Client: My target is a MoaD/ThiS family protein from Planctomycetia: MINITVEFFGIPRQRTGEAEASVSLGNDQGTLAGLLHQLSRDFIDFGDTCVVDGQLDPLYIANRDGEEFLTDPASTLKDGDRILILSSDAGG

My starting binder is this nanobody: EVQLVESGGGQVETGGSLRLSCQASGSALRAKMMAWFRQRPGKEREFVATILTGDGETTYGSSVKGRFTISRDNAKSTVYLQMNSLKPEDTAVYYCYARRGRDSSWGQGTQVTVSS

Predicted complex (target, then binder):
Amino acid sequence: MINITVEFFGIPRQRTGEAEASVSLGNDQGTLAGLLHQLSRDFIDFGDTCVVDGQLDPLYIANRDGEEFLTDPASTLKDGDRILILSSDAGG
Amino acid sequence: EVQLVESGGGQVETGGSLRLSCQASGSALRAKMMAWFRQRPGKEREFVATILTGDGETTYGSSVKGRFTISRDNAKSTVYLQMNSLKPEDTAVYYCYARRGRDSSWGQGTQVTVSS
């Protein structure tokens, strides 16, 4: 099990109602895709609006710890990672 | 104590240009990511452009790509946003953002108003 902190900006923040969330993933689900799947289960509106076919909508981007952009759904995550979900969409 | 100070905002006509500056100090000097966000009237705060301080990799919001350029002067610990071909929908308060790990800082914002 790995524990991930996710920070939400813009529309993702609006759709989750949270500035951040803690997510636990099984070791075999420790990828960006696994994280997005769990977030979609935890936050239905986020999943319905921000995630398409297991990936972030192109208007959003994931960043690890403010140091690395993550675009590949298979990108591996580690326990203690902090993932920022950035939004270039203001709504509508 | 403010660790990020924005400047360069103001009023400009459609099609015009502005350059925003953000001066970092204190713990913001160690940021790994610097960014510009904006909050348009009645909207959520959205990212505009980001720059990684290590390799200089940049990312832009889709509505500004090709028109805005983020850059950084490492010697001055200053991040700039060059805004060209401005449109009324670019009217917003623009915020500087700095981040390292869990530590993050926001500036107080600078108003940009684009008149038709």

How does it sit?

Consultant: The structures and outcomes here are all computed, and none has been confirmed by experiment. Numbering runs sequentially along each chain, without an antibody scheme.

In the binder's framework, F47 lies against target I61, L86, S87 and S88, pairing backbones with S87. Binder F37 meets target F9, E44 meets target G10, and K43 and E46 reach target A90. In CDR1, K32 and M33 touch target E67 and G66, respectively. CDR2 gathers L52, E57 and T59 around target F69, while CDR3 brings R99 and R102 near target R82.

Client: What does T59S+R102Y do?

Consultant: Binder T59 rests on target F69, and R102 lies against the like-charged target R82. This design is predicted to bind worse, so the start remains the current lead. The model finds no reliable placement for it, and the pair alone cannot show which swap is responsible.

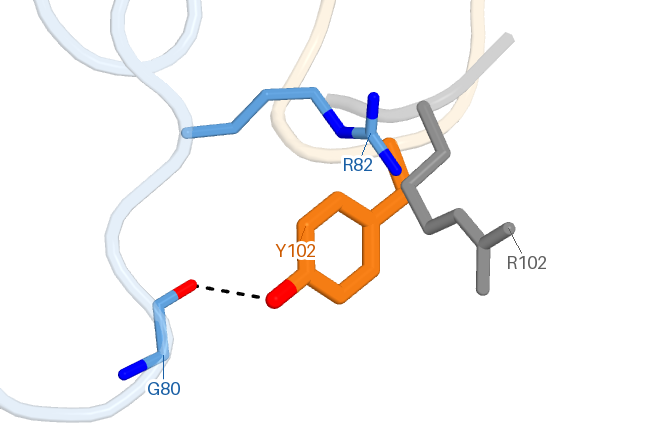
R102Y beside target G80 and R82, with the old side chain gray, the new one orange and target residues blue, as in all close-ups. Here and below, any dashes link polar atoms that lie close in one sampled model; the text goes by what most predictions agree on, which may be fewer bonds.

Client: What about G101I?

Consultant: G101, in CDR3, only grazes target D65. The modelled interface improves, making this the current lead. I101 packs against target D65 and E67, probably covering surface that glycine leaves open. Elsewhere, binder K32 gains contact with target G66 and K43 hydrogen-bonds to the backbone of target G91, while E46 loses its bond to target A90.

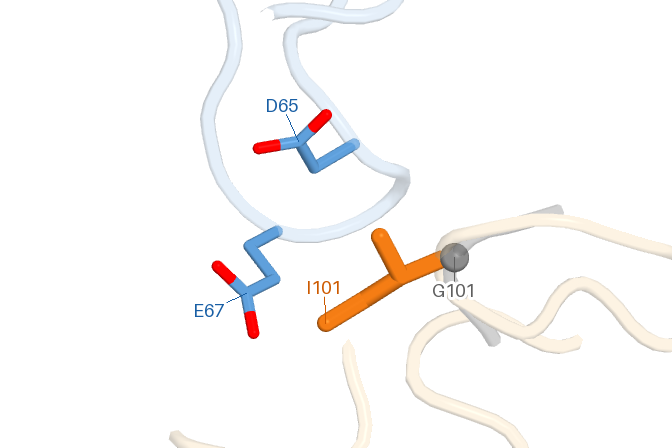
G101I with target D65 and E67.

Client: And R99S+I101M?

Consultant: Binder R99 forms a salt bridge with target E7 and touches L84, close to R82; binder I101 covers target D65 and E67. The pair is predicted to be strongly deleterious and is dropped. No dependable pose emerges. Serine is probably too short to reach E7, but methionine may share the blame.

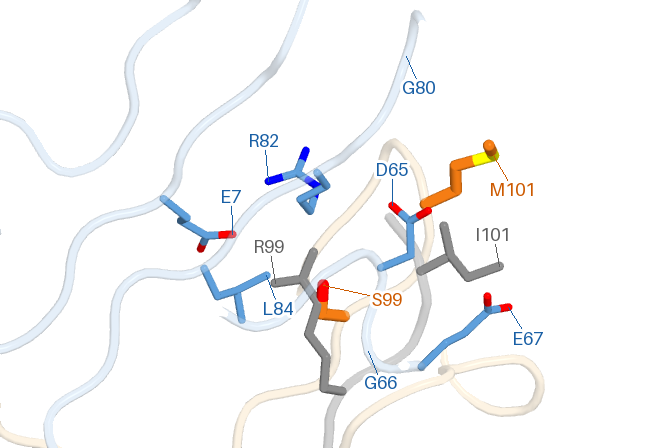
R99S+I101M with target E7, D65, E67, R82 and L84.

Client: How does T59Y fare?

Consultant: T59 is part of the CDR2 surface against target F69. With tyrosine there, the nanobody is far less likely to bind, by the model, so threonine stays. The pose is uncertain, though a plausible reading is that the large ring has too little room.

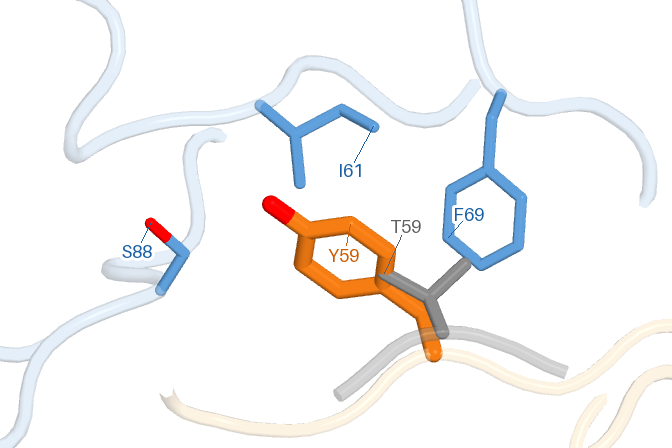
T59Y with target I61, F69 and S88.

Client: What happens with R99I?

Consultant: This replaces the arginine that pairs with target E7 and leans on L84. The design is predicted to bind far worse and is set aside. It has no trustworthy contacts to inspect. Isoleucine removes the like charge near target R82, but offers E7 no polar partner, which may matter more.

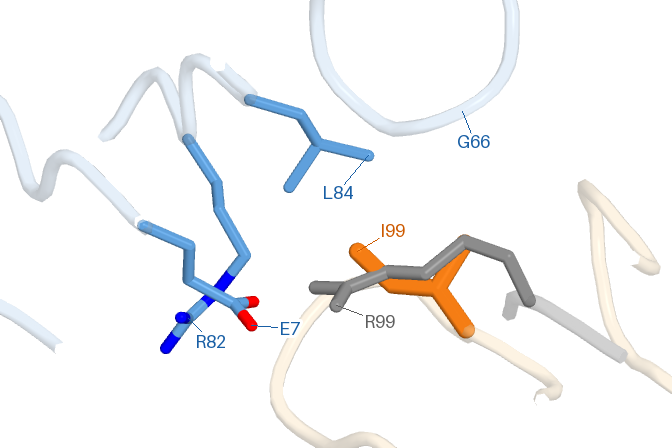
R99I with target E7, G66, R82 and L84.

Client: And T59S by itself?

Consultant: The threonine touching target F69 loses a methyl group. The swap is predicted to be neutral, and the current lead keeps T59. Serine still touches F69, so the methyl seems dispensable. That points toward R102Y as the trouble in the earlier pair, although that design lacks I101.

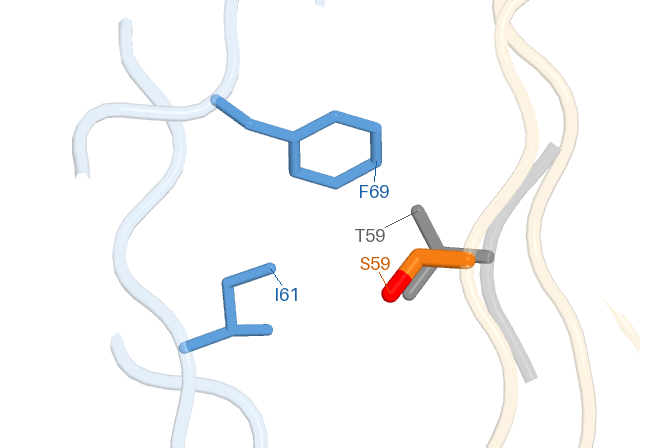
T59S with target I61 and F69.

Client: What about M33Q+I101R?

Consultant: Binder M33 sits on target G66, and I101 on target D65 and E67. The modelled interface deteriorates sharply, and neither swap is kept. Arginine might look suited to those acidic residues, but without a credible pose, contacts cannot explain the result or separate the swaps.

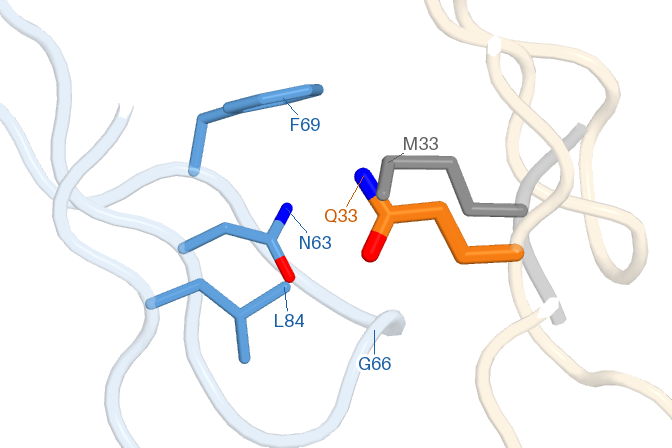
M33Q with target N63, G66, F69 and L84.

Client: What does R99W do?

Consultant: Again the side chain bridging to target E7 and touching L84 is replaced, now by a large aromatic. Predicted binding is far worse, so R99 stays. The model cannot place the binder with confidence. Tryptophan may be too bulky, or unable to aim its ring NH at E7.

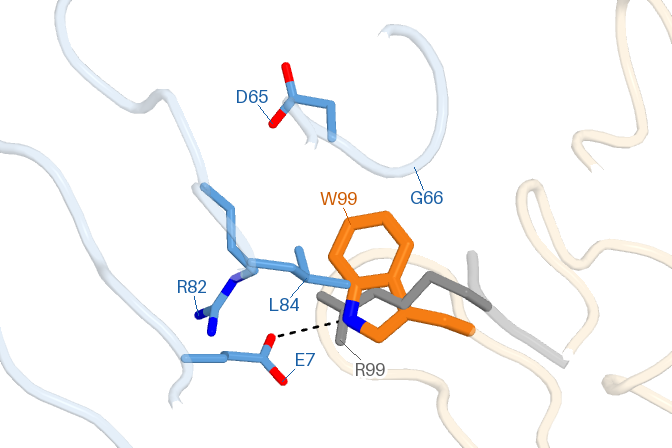
R99W with target E7, D65, G66, R82 and L84.

Client: How about T50I?

Consultant: T50, in CDR2, makes only glancing contact with target F69 and L86. This design is predicted to bind far better and becomes the current lead, carrying I101 along. I50 packs against F69. Isoleucine is branched like threonine but larger and nonpolar, which likely suits this hydrophobic patch.

Elsewhere, binder M33 reaches target N63 and R38 gains a salt bridge with target D89. Binder E46 leaves target A90 and sits near the like-charged D89.

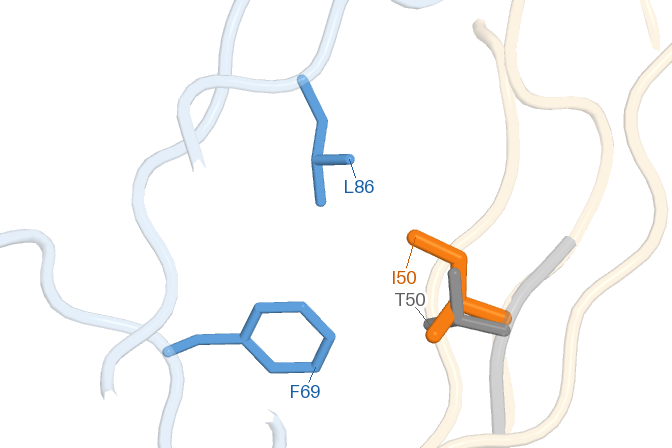
T50I with target F69 and L86.

Client: And L52I?

Consultant: In the current lead, binder L52 lies against target F69. The swap is predicted to be deleterious, so leucine stays. I52 keeps F69 and also touches target E67, while binder I101 loses its E67 contact. Branching nearer the backbone may disturb how the neighbouring loops settle.

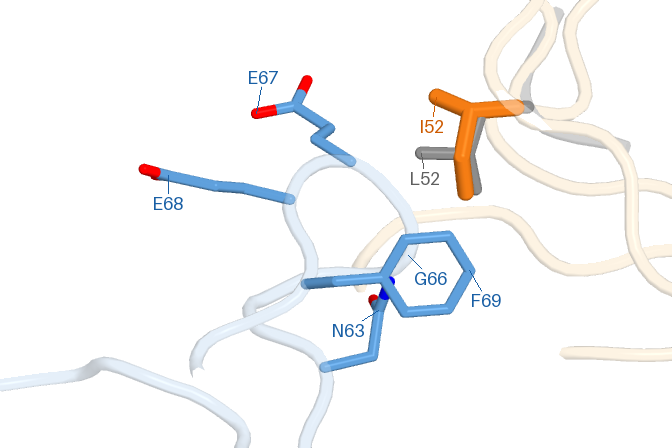
L52I with target N63, G66, E67, E68 and F69.

Client: What happens with R99Y+I101A?

Consultant: Binder R99 has its salt bridge to target E7, near R82 and L84, and I101 rests on target D65 and E67. The design is more likely to bind, by the model, and both swaps join I50 in the current lead.

Y99 hydrogen-bonds to target E7 and D65 and packs against both, as well as G66 and L84. A101 merely brushes target D65 and R82. Binder K32 gains a salt bridge with D65, and R38 and R40 settle against target D89 and G91, respectively, though M33 loses target N63. Tyrosine plausibly preserves a polar link to E7 without a positive charge beside R82. Alanine may make room for it, but neither swap is isolated here.

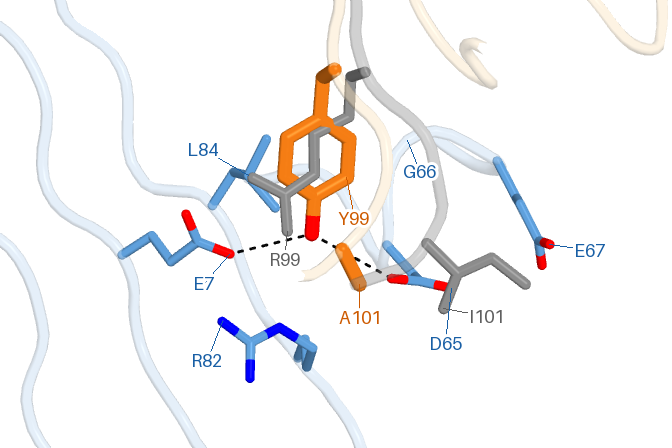
R99Y+I101A with target E7, D65, G66, E67, R82 and L84.

Client: What about L52Y?

Consultant: Binder L52 still adjoins target F69. With tyrosine, the modelled interface deteriorates greatly, and the swap is discarded. No clear pose remains. Pairing aromatic rings can be favourable, but this space may only accommodate something of leucine's size.

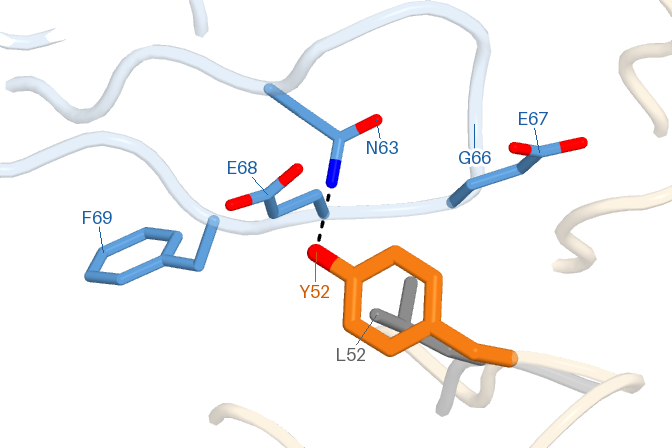
L52Y with target N63, G66, E67, E68 and F69.

Client: And Y99F?

Consultant: Binder Y99 hydrogen-bonds to target E7 and D65 and also contacts G66 and L84; phenylalanine lacks only its hydroxyl. The design is predicted to bind far worse, so Y99 stays.

F99 packs against target D65, G66, R82 and L84, but the hydrogen bonds are gone. Binder K32 loses its salt bridge to D65, and R40 loses its hold on target D89 and G91. The hydroxyl therefore appears to anchor CDR3, and perhaps to steady the wider interface.

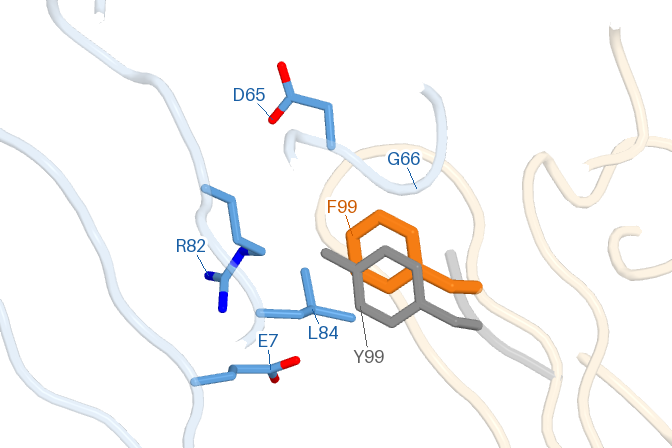
Y99F with target E7, D65, G66, R82 and L84.

Client: How does K32P+Y99F fare?

Consultant: Binder K32 forms salt bridges with target D65 and E67, while Y99 bonds to target E7 and D65. Together the swaps are predicted to be strongly deleterious, leaving the current lead unchanged.

P32 touches target G66 and E67 without any charge pairing, and F99 again packs without hydrogen bonds. Binder R38 loses target D89, though I50 gains target L86. Lost polar contacts are the likely cause, but Y99F is so costly alone that proline's share is unclear.

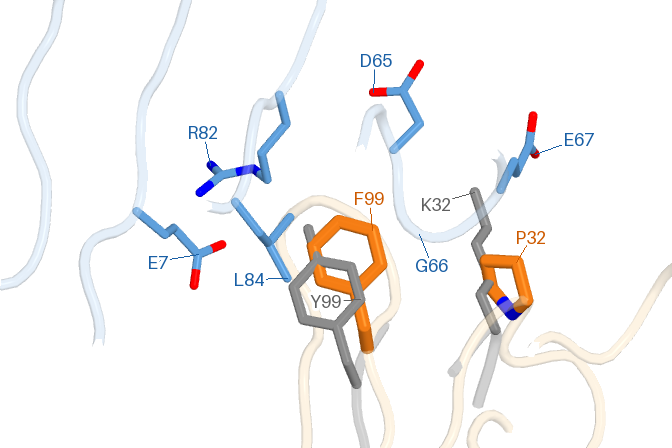
K32P+Y99F with target E7, D65, G66, E67, R82 and L84.

Client: What does D55T do?

Consultant: D55, in CDR2, has no consistent contact with the target. Predicted binding is about the same, and the current lead keeps D55. Threonine makes no lasting contact either, probably because the position lies outside the interface. Binder K32 gains packing against target D65, while Y99 loses its packing against target E7.

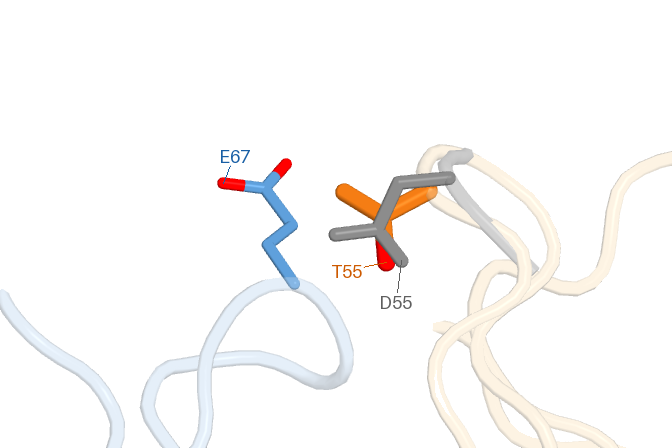
D55T with target E67.

Client: What about L52F?

Consultant: The leucine against target F69 becomes a nonpolar ring. This design is far less likely to bind, by the model, and L52 stays. Its placement is unresolved. Since phenylalanine and tyrosine fare alike, ring size or shape is a likelier problem than tyrosine's hydroxyl.

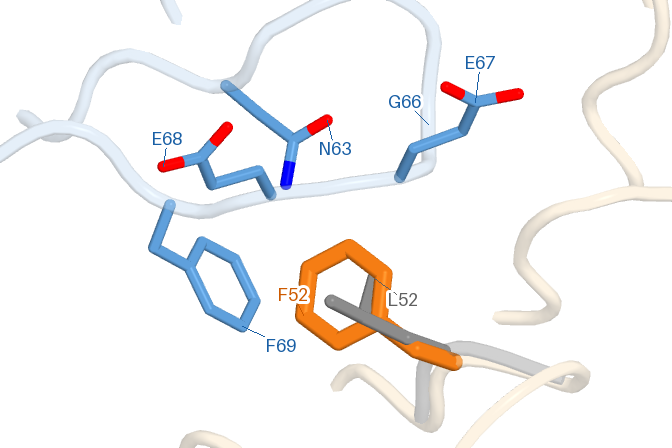
L52F laid onto the earlier design's pose, with target N63, G66, E67, E68 and F69.

Client: And I50S?

Consultant: Binder I50 presses against target F69. The modelled interface deteriorates markedly, so isoleucine is retained. S50 hardly reaches F69, and binder R38, R40 and E46 lose packing against target D89, G91 and S87, respectively. Like threonine, serine seems too small and polar for this spot.

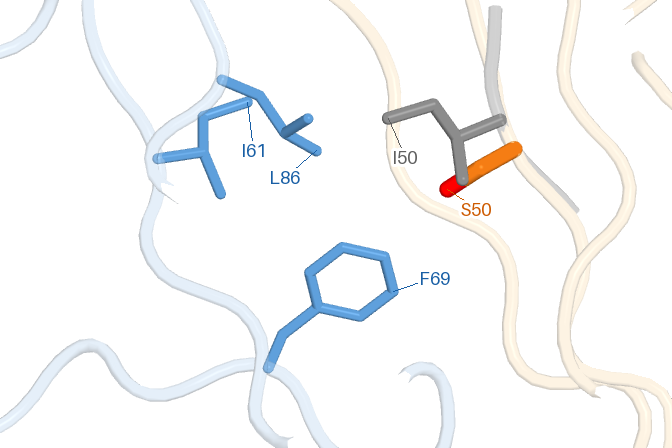
I50S with target I61, F69 and L86.

Client: Which design comes out best overall?

Consultant: The one carrying T50I+R99Y+G101A relative to the start. It is predicted to bind far better than the starting nanobody, with a confidently modelled interface: EVQLVESGGGQVETGGSLRLSCQASGSALRAKMMAWFRQRPGKEREFVAIILTGDGETTYGSSVKGRFTISRDNAKSTVYLQMNSLKPEDTAVYYCYAYRARDSSWGQGTQVTVSS

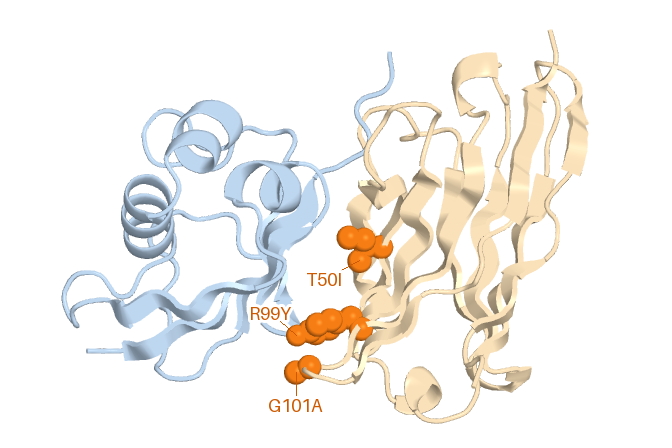
The whole final complex, with the target pale blue, the binder pale orange and side chains that differ from the start as orange spheres.

Client: So what does this target want from a binder?

Consultant: Around target F69, the predictions favor closely fitted aliphatic side chains: isoleucine at binder position 50 and leucine at 52, with a small threonine or serine at 59.

At target E7, D65 and E67, they favor polar partners. Tyrosine at binder position 99, accompanied by alanine at 101, supplies both packing and hydrogen bonds, and K32 adds salt bridges. Isoleucine at 101 is favored over glycine when 99 is arginine.

The framework also carries much of the modelled interface, although no swap tests it. Binder F37 and W106, with Y97 of CDR3, meet target F9. Binder F47 covers target I61 and L86, while R38, R40 and S63 hold target D89 in the C-terminal tail.

The predictions argue against small polar residues at binder position 50, isoleucine or aromatic rings at 52, and tyrosine at 59. At 99, they disfavor serine, isoleucine, tryptophan and phenylalanine, probably because that position needs a polar group that can reach target E7.